Interviewer: The surface this nanobody covers is a mostly helical face, part hydrophobic and part polar, of a sigma-70 family RNA polymerase sigma factor from Clostridium botulinum.

The target sequence is: MNYKDIENLVIEAKRGDDEALLKLMVQFKPFIFKTANSFNIKNYDTFDLVQIGYIALINAVDKYKVGSNSFSSYVYTTIKNCMKCTARNNKKHKNILSINSTINECESL

The starting nanobody is: QVQLVESGGGLVQAGGSLRLSCAASGIALSYYITAWYRQDPGKQRALVARISRKGGTSYDDSVKGRFTISRDNAKNTVHLQMNSLKPEDTAVYYCNARLGPGDFSYWGQGTQVTVSS

In silico complex, binder last:
Amino acid sequence: MNYKDIENLVIEAKRGDDEALLKLMVQFKPFIFKTANSFNIKNYDTFDLVQIGYIALINAVDKYKVGSNSFSSYVYTTIKNCMKCTARNNKKHKNILSINSTINECESL
Amino acid sequence: QVQLVESGGGLVQAGGSLRLSCAASGIALSYYITAWYRQDPGKQRALVARISRKGGTSYDDSVKGRFTISRDNAKNTVHLQMNSLKPEDTAVYYCNARLGPGDFSYWGQGTQVTVSS
């Protein structure tokens, strides 16, 4: 999928088009799985980390400024940073097990 | 631990109404595509109604105009308002939450809806 096709899907996904969002998820699924597998976080299995990666993608779609350099670069960075932040927060908040609570903490930093 | 818990099923006469509820814990439903499925005896589960992350809804043709799906993000619940019920609406109804394109989704235990003549 080329740069222009990805930009168009982001526009439609911002508008609430579920099919556009699913196509973006399919596009970035290999990276999300690879990144999730590269982390070993106590109390998080691969499924948990993949879900964190998809939520990070959703938030990247909402926040990305259309017409900037690259959604792909933005989302790669966003997903990696979210996984790193999850690992740091897991060490600080040993009793926090909610996937969405973890994502919200990372975004506010 | 993720759980979806359905409630609100029961026995109702034709023409009546029921409101199904699905309470989620361990996930925030606002990130998920959530749906109600039904299962008839001896058949596979069939989609009844779906609500997207941004609130867009879609319905099986057989329930359009009679059923309404909604989500309450503050209570972390999804609902199915079932009006003008017919005997053919009799089934087990399941709550479903899906995030990605693959097989990772959550299911509730189901709630029985029985519509008598």

How do they meet?

Designer: With each chain numbered sequentially, CDR1 lies near target Asn59 and Asn100, CDR2 offers positive charges to target Asp62, and CDR3 covers a patch including target Phe47 and Tyr54. Every structure, gain, loss and unchanged result here is computed rather than measured.

Interviewer: What happens with the binder substitutions Tyr32Phe and Asp103Ser?

Designer: They are predicted to weaken binding. Tyr32 in CDR1 hydrogen-bonds to target Gln51, while Asp103 in CDR3 has no stable partner. Losing the tyrosine hydroxyl may be the cost, but the variant cannot be placed reliably on the target.

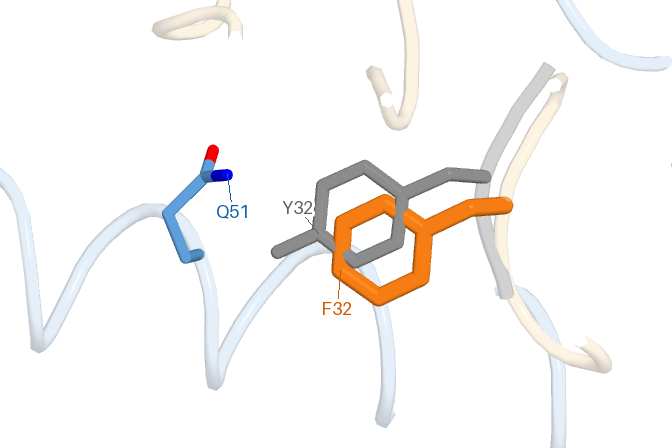
Tyr32Phe is shown beside target Gln51, with the old side chain gray, the new one orange and the target blue. Here and below, any dashes link polar atoms that lie close in one sampled model; some don't hold up in repeat predictions, and the text doesn't count them.

Interviewer: And Ile33Leu with Leu99Gly?

Designer: That pair is inferior to the start by the score. Ile33 touches target Asp18, and Leu99 in CDR3 rests against target Gln51, Tyr54 and Ile55. Glycine plausibly gives up that packing and loosens the loop, though the new arrangement is uncertain.

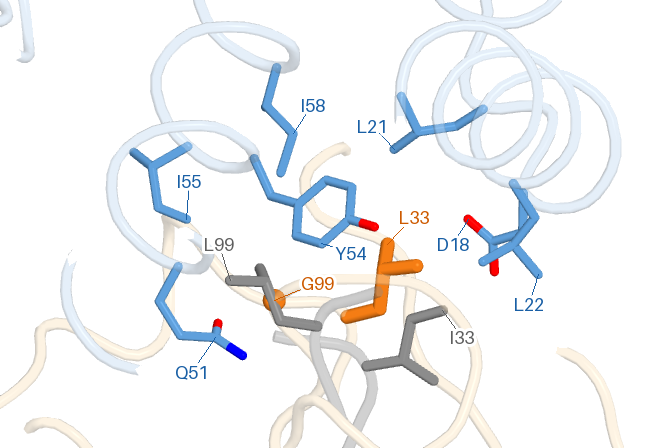
Leu99Gly and Ile33Leu appear with target Asp18, Gln51, Tyr54 and Ile55.

Interviewer: How about Tyr31Val and Phe104Met?

Designer: Binding is predicted to weaken. Tyr31 in CDR1 spans target Ile55, Ile58, Asn59 and Asn100, while Phe104 in CDR3 meets target Phe33 and Phe47. No dependable pose emerges, perhaps because neither replacement offers a broad, flat ring.

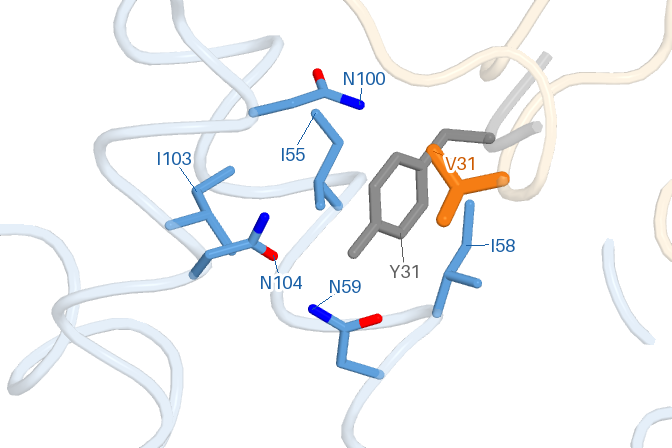
Tyr31Val is shown with target Ile55, Ile58, Asn59 and Asn100.

Interviewer: What about Tyr31Ser with Gly102Ile?

Designer: By the score it is inferior, so the start remains the incumbent. Serine is probably too short to cover tyrosine's patch, and isoleucine may restrict CDR3 where Gly102 has no lasting contact. The new contacts are unresolved.

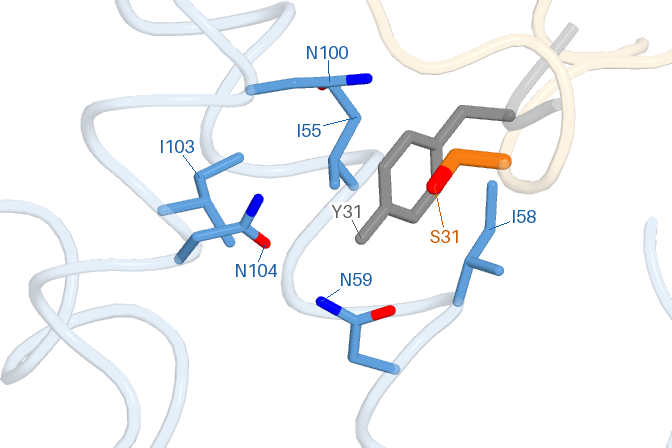
Tyr31Ser is drawn with target Ile55, Ile58 and Asn59.

Interviewer: The next step pairs Gly100Gln with Ser105Thr.

Designer: It is predicted to strengthen binding greatly, and becomes the incumbent. Where Gly100 only grazes the surface, glutamine lies against target Met25 and Tyr54. Position 105 stays without a steady partner. Phe104 gains contact with target Gln51, while Tyr31 leaves target Asn100 and Pro101 leaves target Met25 and Val26. CDR3 may be better seated overall, but neither substitution can take sole credit.

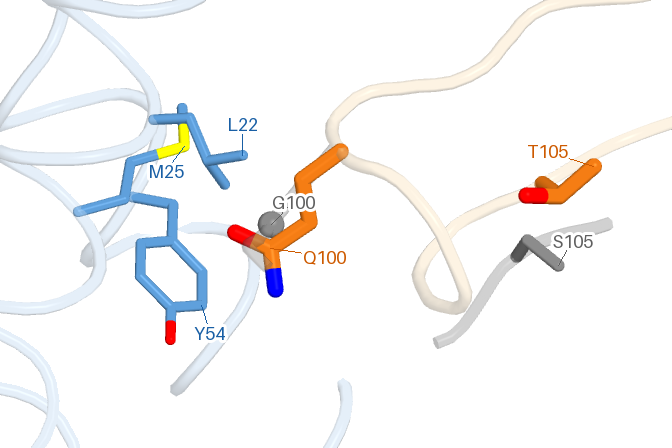
Gly100Gln and Ser105Thr appear with target Leu22, Met25 and Tyr54.

Interviewer: What do Ile27Leu and Phe104Val do?

Designer: They are far inferior to the new incumbent by the score. Ile27 merely brushes target Asn100, but Phe104 now nestles among target Phe47, Val50, Gln51 and Tyr54. Valine is hydrophobic yet probably too small there, although no trustworthy pose confirms it.

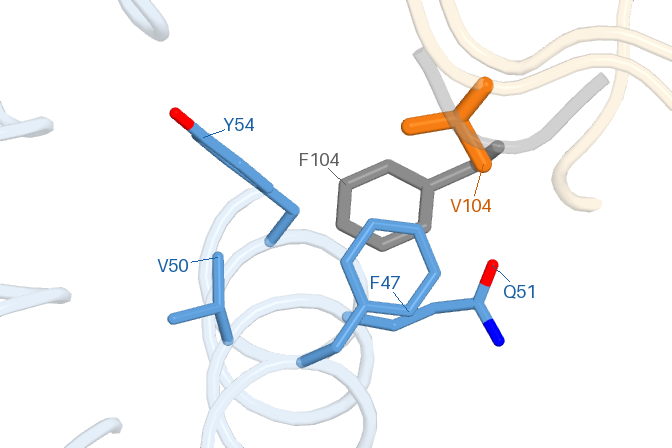
Phe104Val is overlaid on the earlier pose beside target Phe47, Val50, Gln51 and Tyr54.

Interviewer: And Tyr32Ala with Phe104His?

Designer: This step is predicted to weaken binding sharply. Alanine cannot make tyrosine's hydrogen bond to target Gln51, and histidine brings a smaller, more polar ring to a largely hydrophobic patch. Either could matter, and the variant's placement is unclear.

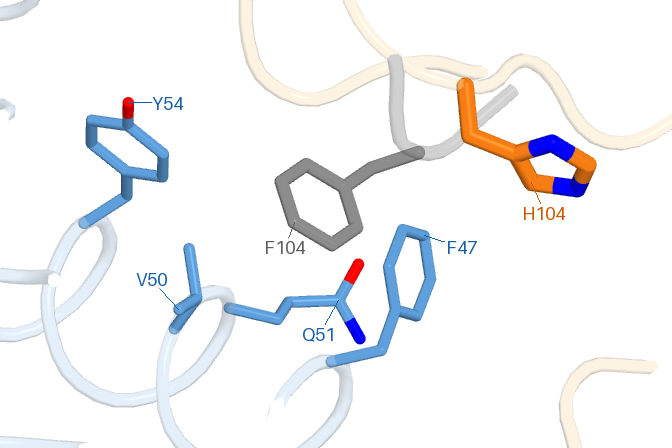
Phe104His is laid onto the earlier pose near target Phe47 and Tyr54.

Interviewer: Suppose Tyr31Val accompanies Phe104His.

Designer: The result is far inferior by the score. The incumbent's Tyr31 both covers target Ile55 and Ile58 and hydrogen-bonds to target Asn59. Valine lacks the reach and the hydroxyl, which may compound the change at 104. The model settles on no clear pose.

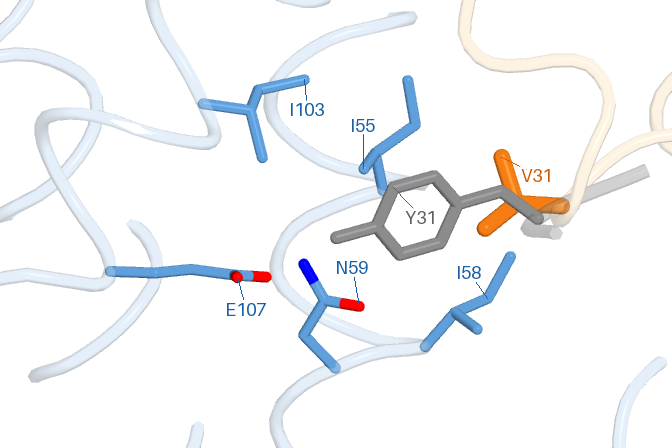
Tyr31Val is pictured with target Ile55, Ile58, Asn59 and Ile103.

Interviewer: What follows from Gly26Tyr and Phe104Asn?

Designer: They are predicted to weaken binding greatly. Gly26 in CDR1 skims target Ser98, Ile99 and Asn100, so tyrosine adds bulk at the rim, while polar asparagine seems a poor match for target Phe47 and Val50. Neither new side chain can be located confidently.

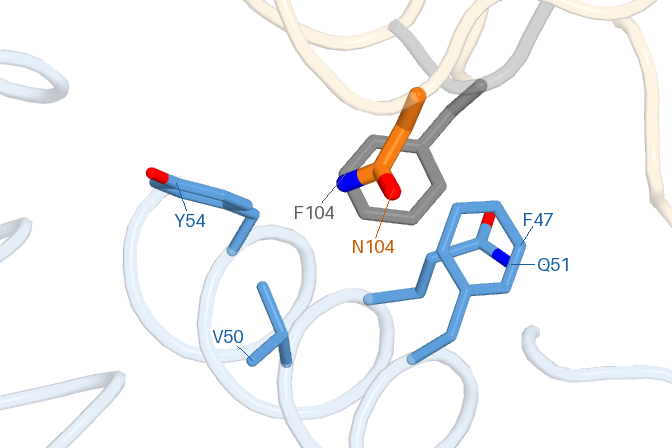
Phe104Asn appears with target Phe47, Val50, Gln51 and Tyr54.

Interviewer: How does Ile33His with Tyr106Thr fare?

Designer: It is much inferior by the score. Ile33 leans on target Asp18, and Tyr106 in CDR3 hydrogen-bonds to target Gln51. Threonine keeps a hydroxyl but probably cannot reach as far, though there is no reliable structure to check.

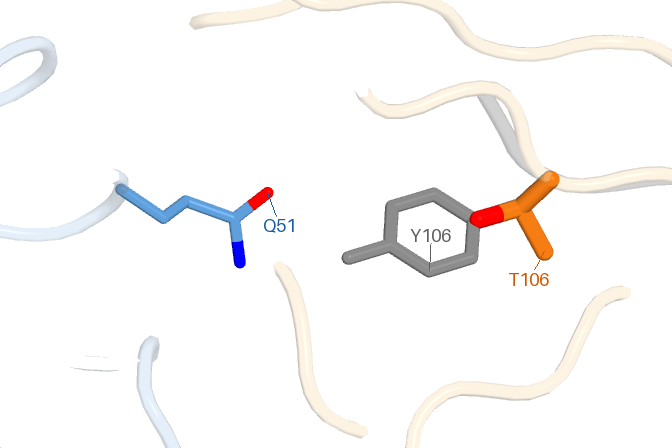
Tyr106Thr is superimposed on the earlier pose beside target Gln51.

Interviewer: And Thr34Ser with Ser52Gly?

Designer: This pair is superior by the score and is carried forward. Position 34 in CDR1 has no stable target contact before or after. In CDR2, Ser52 brushes target Gly16 and Asp18, and glycine brushes only Asp18. Smaller residues might let the loops settle, but the contacts do not explain the gain.

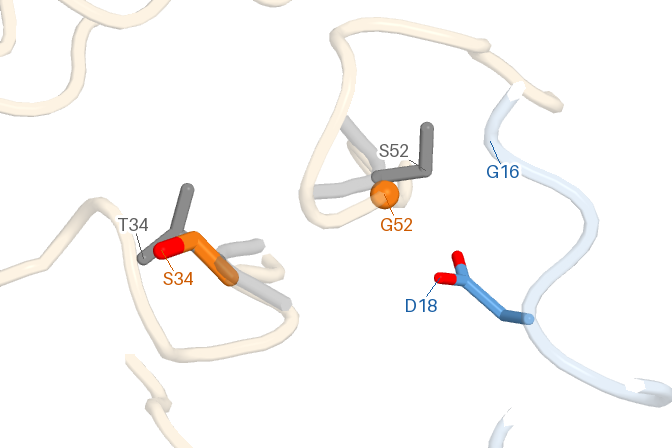
Ser52Gly and Thr34Ser are shown with target Gly16 and Asp18.

Interviewer: What about Ser30Lys with Arg98Glu?

Designer: They are predicted to strengthen binding, and both join the incumbent. Neither position, in CDR1 and CDR3 respectively, holds onto the target in either form. Elsewhere, Arg53 gains a backbone hydrogen bond with target Asp18, and Gln100 gains a hydrogen bond to target Tyr54, so the benefit may be indirect.

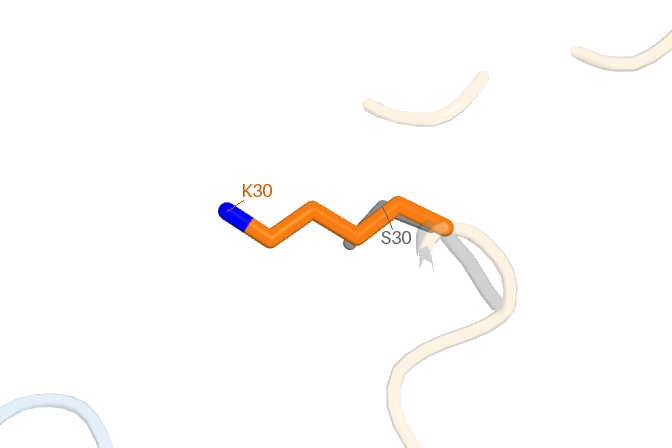
Ser30Lys is shown with no target residue close enough to draw.

Interviewer: Next come Tyr31Leu and Phe104Thr.

Designer: Binding is predicted to weaken greatly. Leucine meets target Gln51, Tyr54 and Ile55 without tyrosine's bond to target Asn59, and threonine loses phenylalanine's hold on its patch. The binder shifts, bringing its Val2 and Ile27 onto target Phe47 while Tyr32, Ile33 and Leu99 lose contacts. That suggests the rings together help set its orientation.

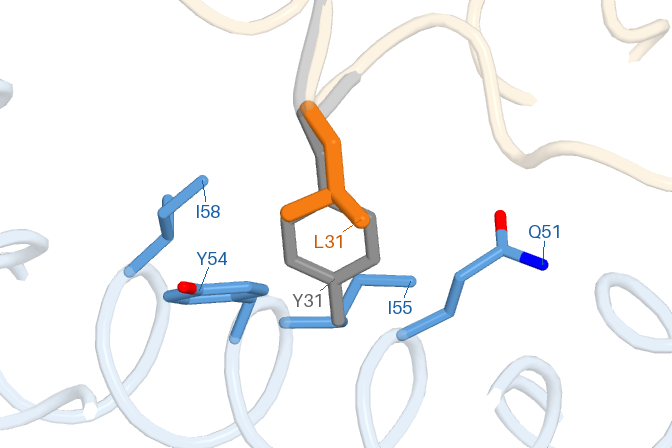
Tyr31Leu appears with target Gln51, Tyr54, Ile55 and Ile58, with the old binder laid onto the new pose.

Interviewer: What of Gly26Tyr with Tyr31Gln?

Designer: By the score, that is far inferior. Tyr26 turns a glancing touch into packing against target Ser98 and a backbone-to-backbone hydrogen bond with target Ile99. Gln31 retains target Ile55 and the bond to Asn59, but loses target Ile58 and Ile103. The hydrogen bond seems insufficient without the ring's hydrophobic coverage.

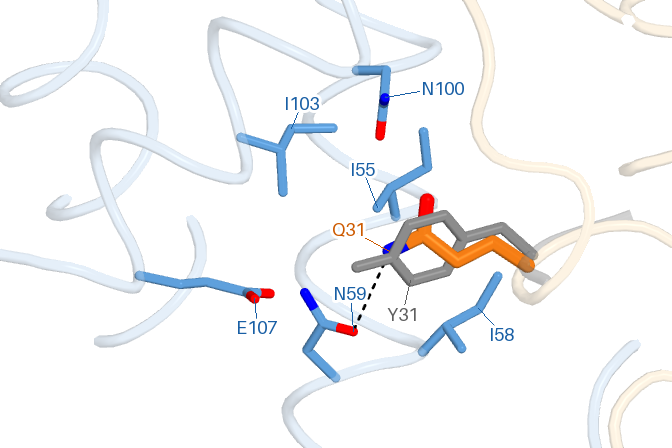
Tyr31Gln is drawn with target Ile55, Ile58, Asn59 and Ile103.

Interviewer: And Ile27His with Tyr106Asn?

Designer: The step is predicted to weaken binding. Position 27 goes from grazing target Asn100 to hydrogen-bonding with target Gln51, while the shorter Asn106 loses its own bond to that glutamine. Leu99 gains packing and Asp103 forms a salt bridge with target Lys29, but Pro101 leaves target Leu22. The additions apparently do not repay the losses.

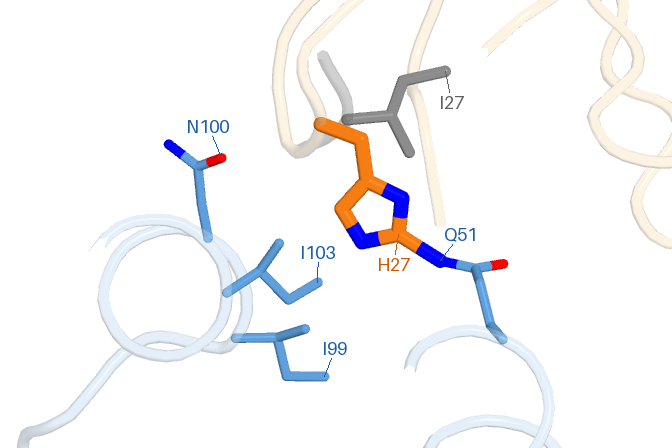
Ile27His appears with target Gln51 and Asn100.

Interviewer: How do Tyr31Phe and Tyr32Ile compare?

Designer: They are far inferior to the incumbent by the score. Phe31 lies against target Ile58, Asn59 and Asn100, but lacks the hydroxyl that bonds to Asn59, and Ile32 loses the bond to target Gln51. Gln100 also loses its bond to target Tyr54. These polar links probably matter, since a new salt bridge from Arg53 to target Asp62 does not rescue the pair.

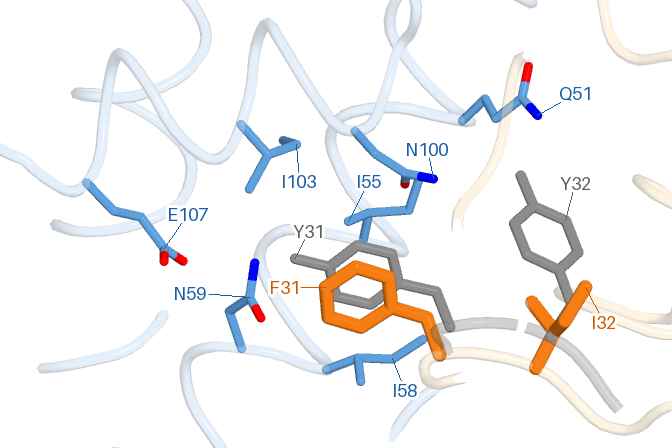
Tyr31Phe and Tyr32Ile are shown with target Gln51, Ile58, Asn59 and Asn100.

Interviewer: What happens with Ala28Val and Ile33Pro?

Designer: They are predicted to weaken binding. Valine keeps alanine's contact with target Asn100 and adds a backbone hydrogen bond, but proline scarcely reaches Ile33's partner, target Asp18. Arg53 trades its bonds to that aspartate for target Ala13, Ile58 and Asp62, and Gln100 loses its bond to target Tyr54. Proline's rigid backbone may distort CDR1.

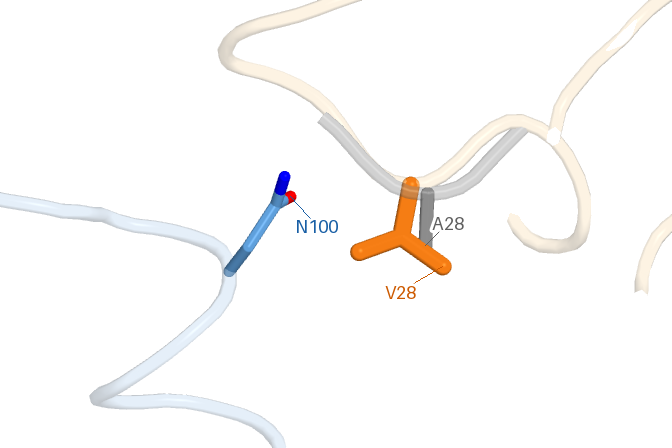
Ala28Val is pictured beside target Asn100.

Interviewer: And Lys54Glu with Gln100Trp?

Designer: That combination is greatly inferior by the score. Position 54 in CDR2 still touches target Gly16, but its salt bridge with target Asp62 becomes a meeting of negative charges. Tryptophan spreads further, onto target Leu22, Val26 and Lys29, yet drops the hydrogen bond to target Tyr54. Repulsion is a plausible cause, though it is not isolated.

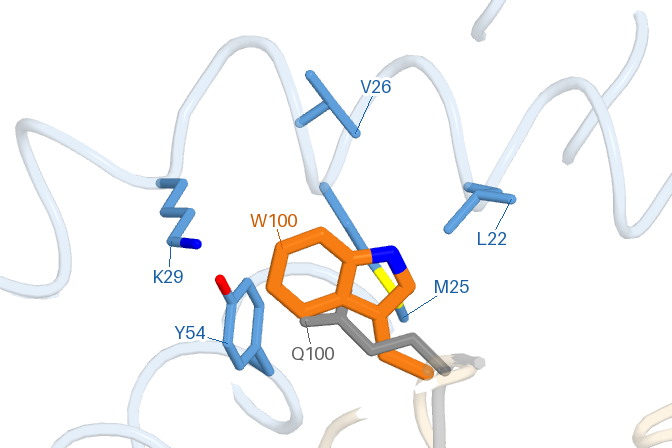
Gln100Trp appears with target Leu22, Met25, Val26, Lys29 and Tyr54.

Interviewer: What about Ile33Thr with Gln100Gly?

Designer: Predicted binding is essentially unchanged, and the incumbent stays. Threonine only skims target Asp18, glycine gives up glutamine's packing against target Met25 and Tyr54, and Tyr31 loses target Asn59. Arg53 may compensate by engaging target Ala13, Ile58 and Asp62. Gln100 thus looks dispensable here, despite arriving in a large gain.

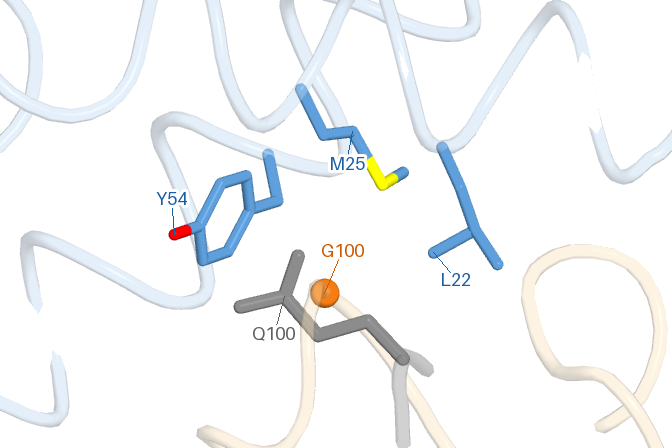
Gln100Gly is drawn with target Leu22, Met25 and Tyr54.

Interviewer: Which design is best overall?

Designer: The one carrying Ser30Lys, Thr34Ser, Ser52Gly, Arg98Glu, Gly100Gln and Ser105Thr. It is far superior to the start by the score, with a confidently predicted interface.

Its sequence is: QVQLVESGGGLVQAGGSLRLSCAASGIALKYYISAWYRQDPGKQRALVARIGRKGGTSYDDSVKGRFTISRDNAKNTVHLQMNSLKPEDTAVYYCNAELQPGDFTYWGQGTQVTVSS

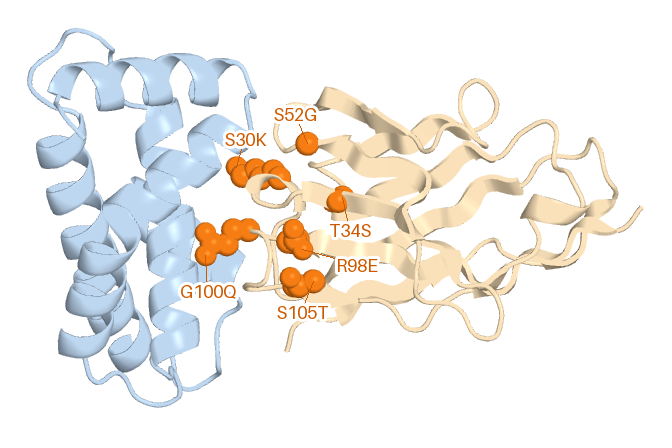
The final complex shows the target in pale blue and the binder in pale orange, with side chains that differ from the start as orange spheres.

Interviewer: So what does this target want from a binder?

Designer: The predictions favor aromatic anchors: Tyr31, with its ring on target Ile55, Ile58 and Ile103 and a hydrogen bond to target Asn59, and Phe104 against target Phe47, Val50 and Tyr54. They also favor tyrosines at 32 and 106 reaching target Gln51, and positive Arg53 and Lys54 facing target Asp18 and Asp62. Binder Ile33, Leu99 and Pro101 add packing, while position 100 accommodates glutamine or, in one setting, glycine.

They disfavor shrinking the anchors, removing the tyrosine hydroxyls, or placing a negative charge near target Asp62, although paired substitutions leave each individual effect an inference. Extra contacts alone do not ensure better predicted binding, and the gains all come from positions that previously touched the target lightly or not at all.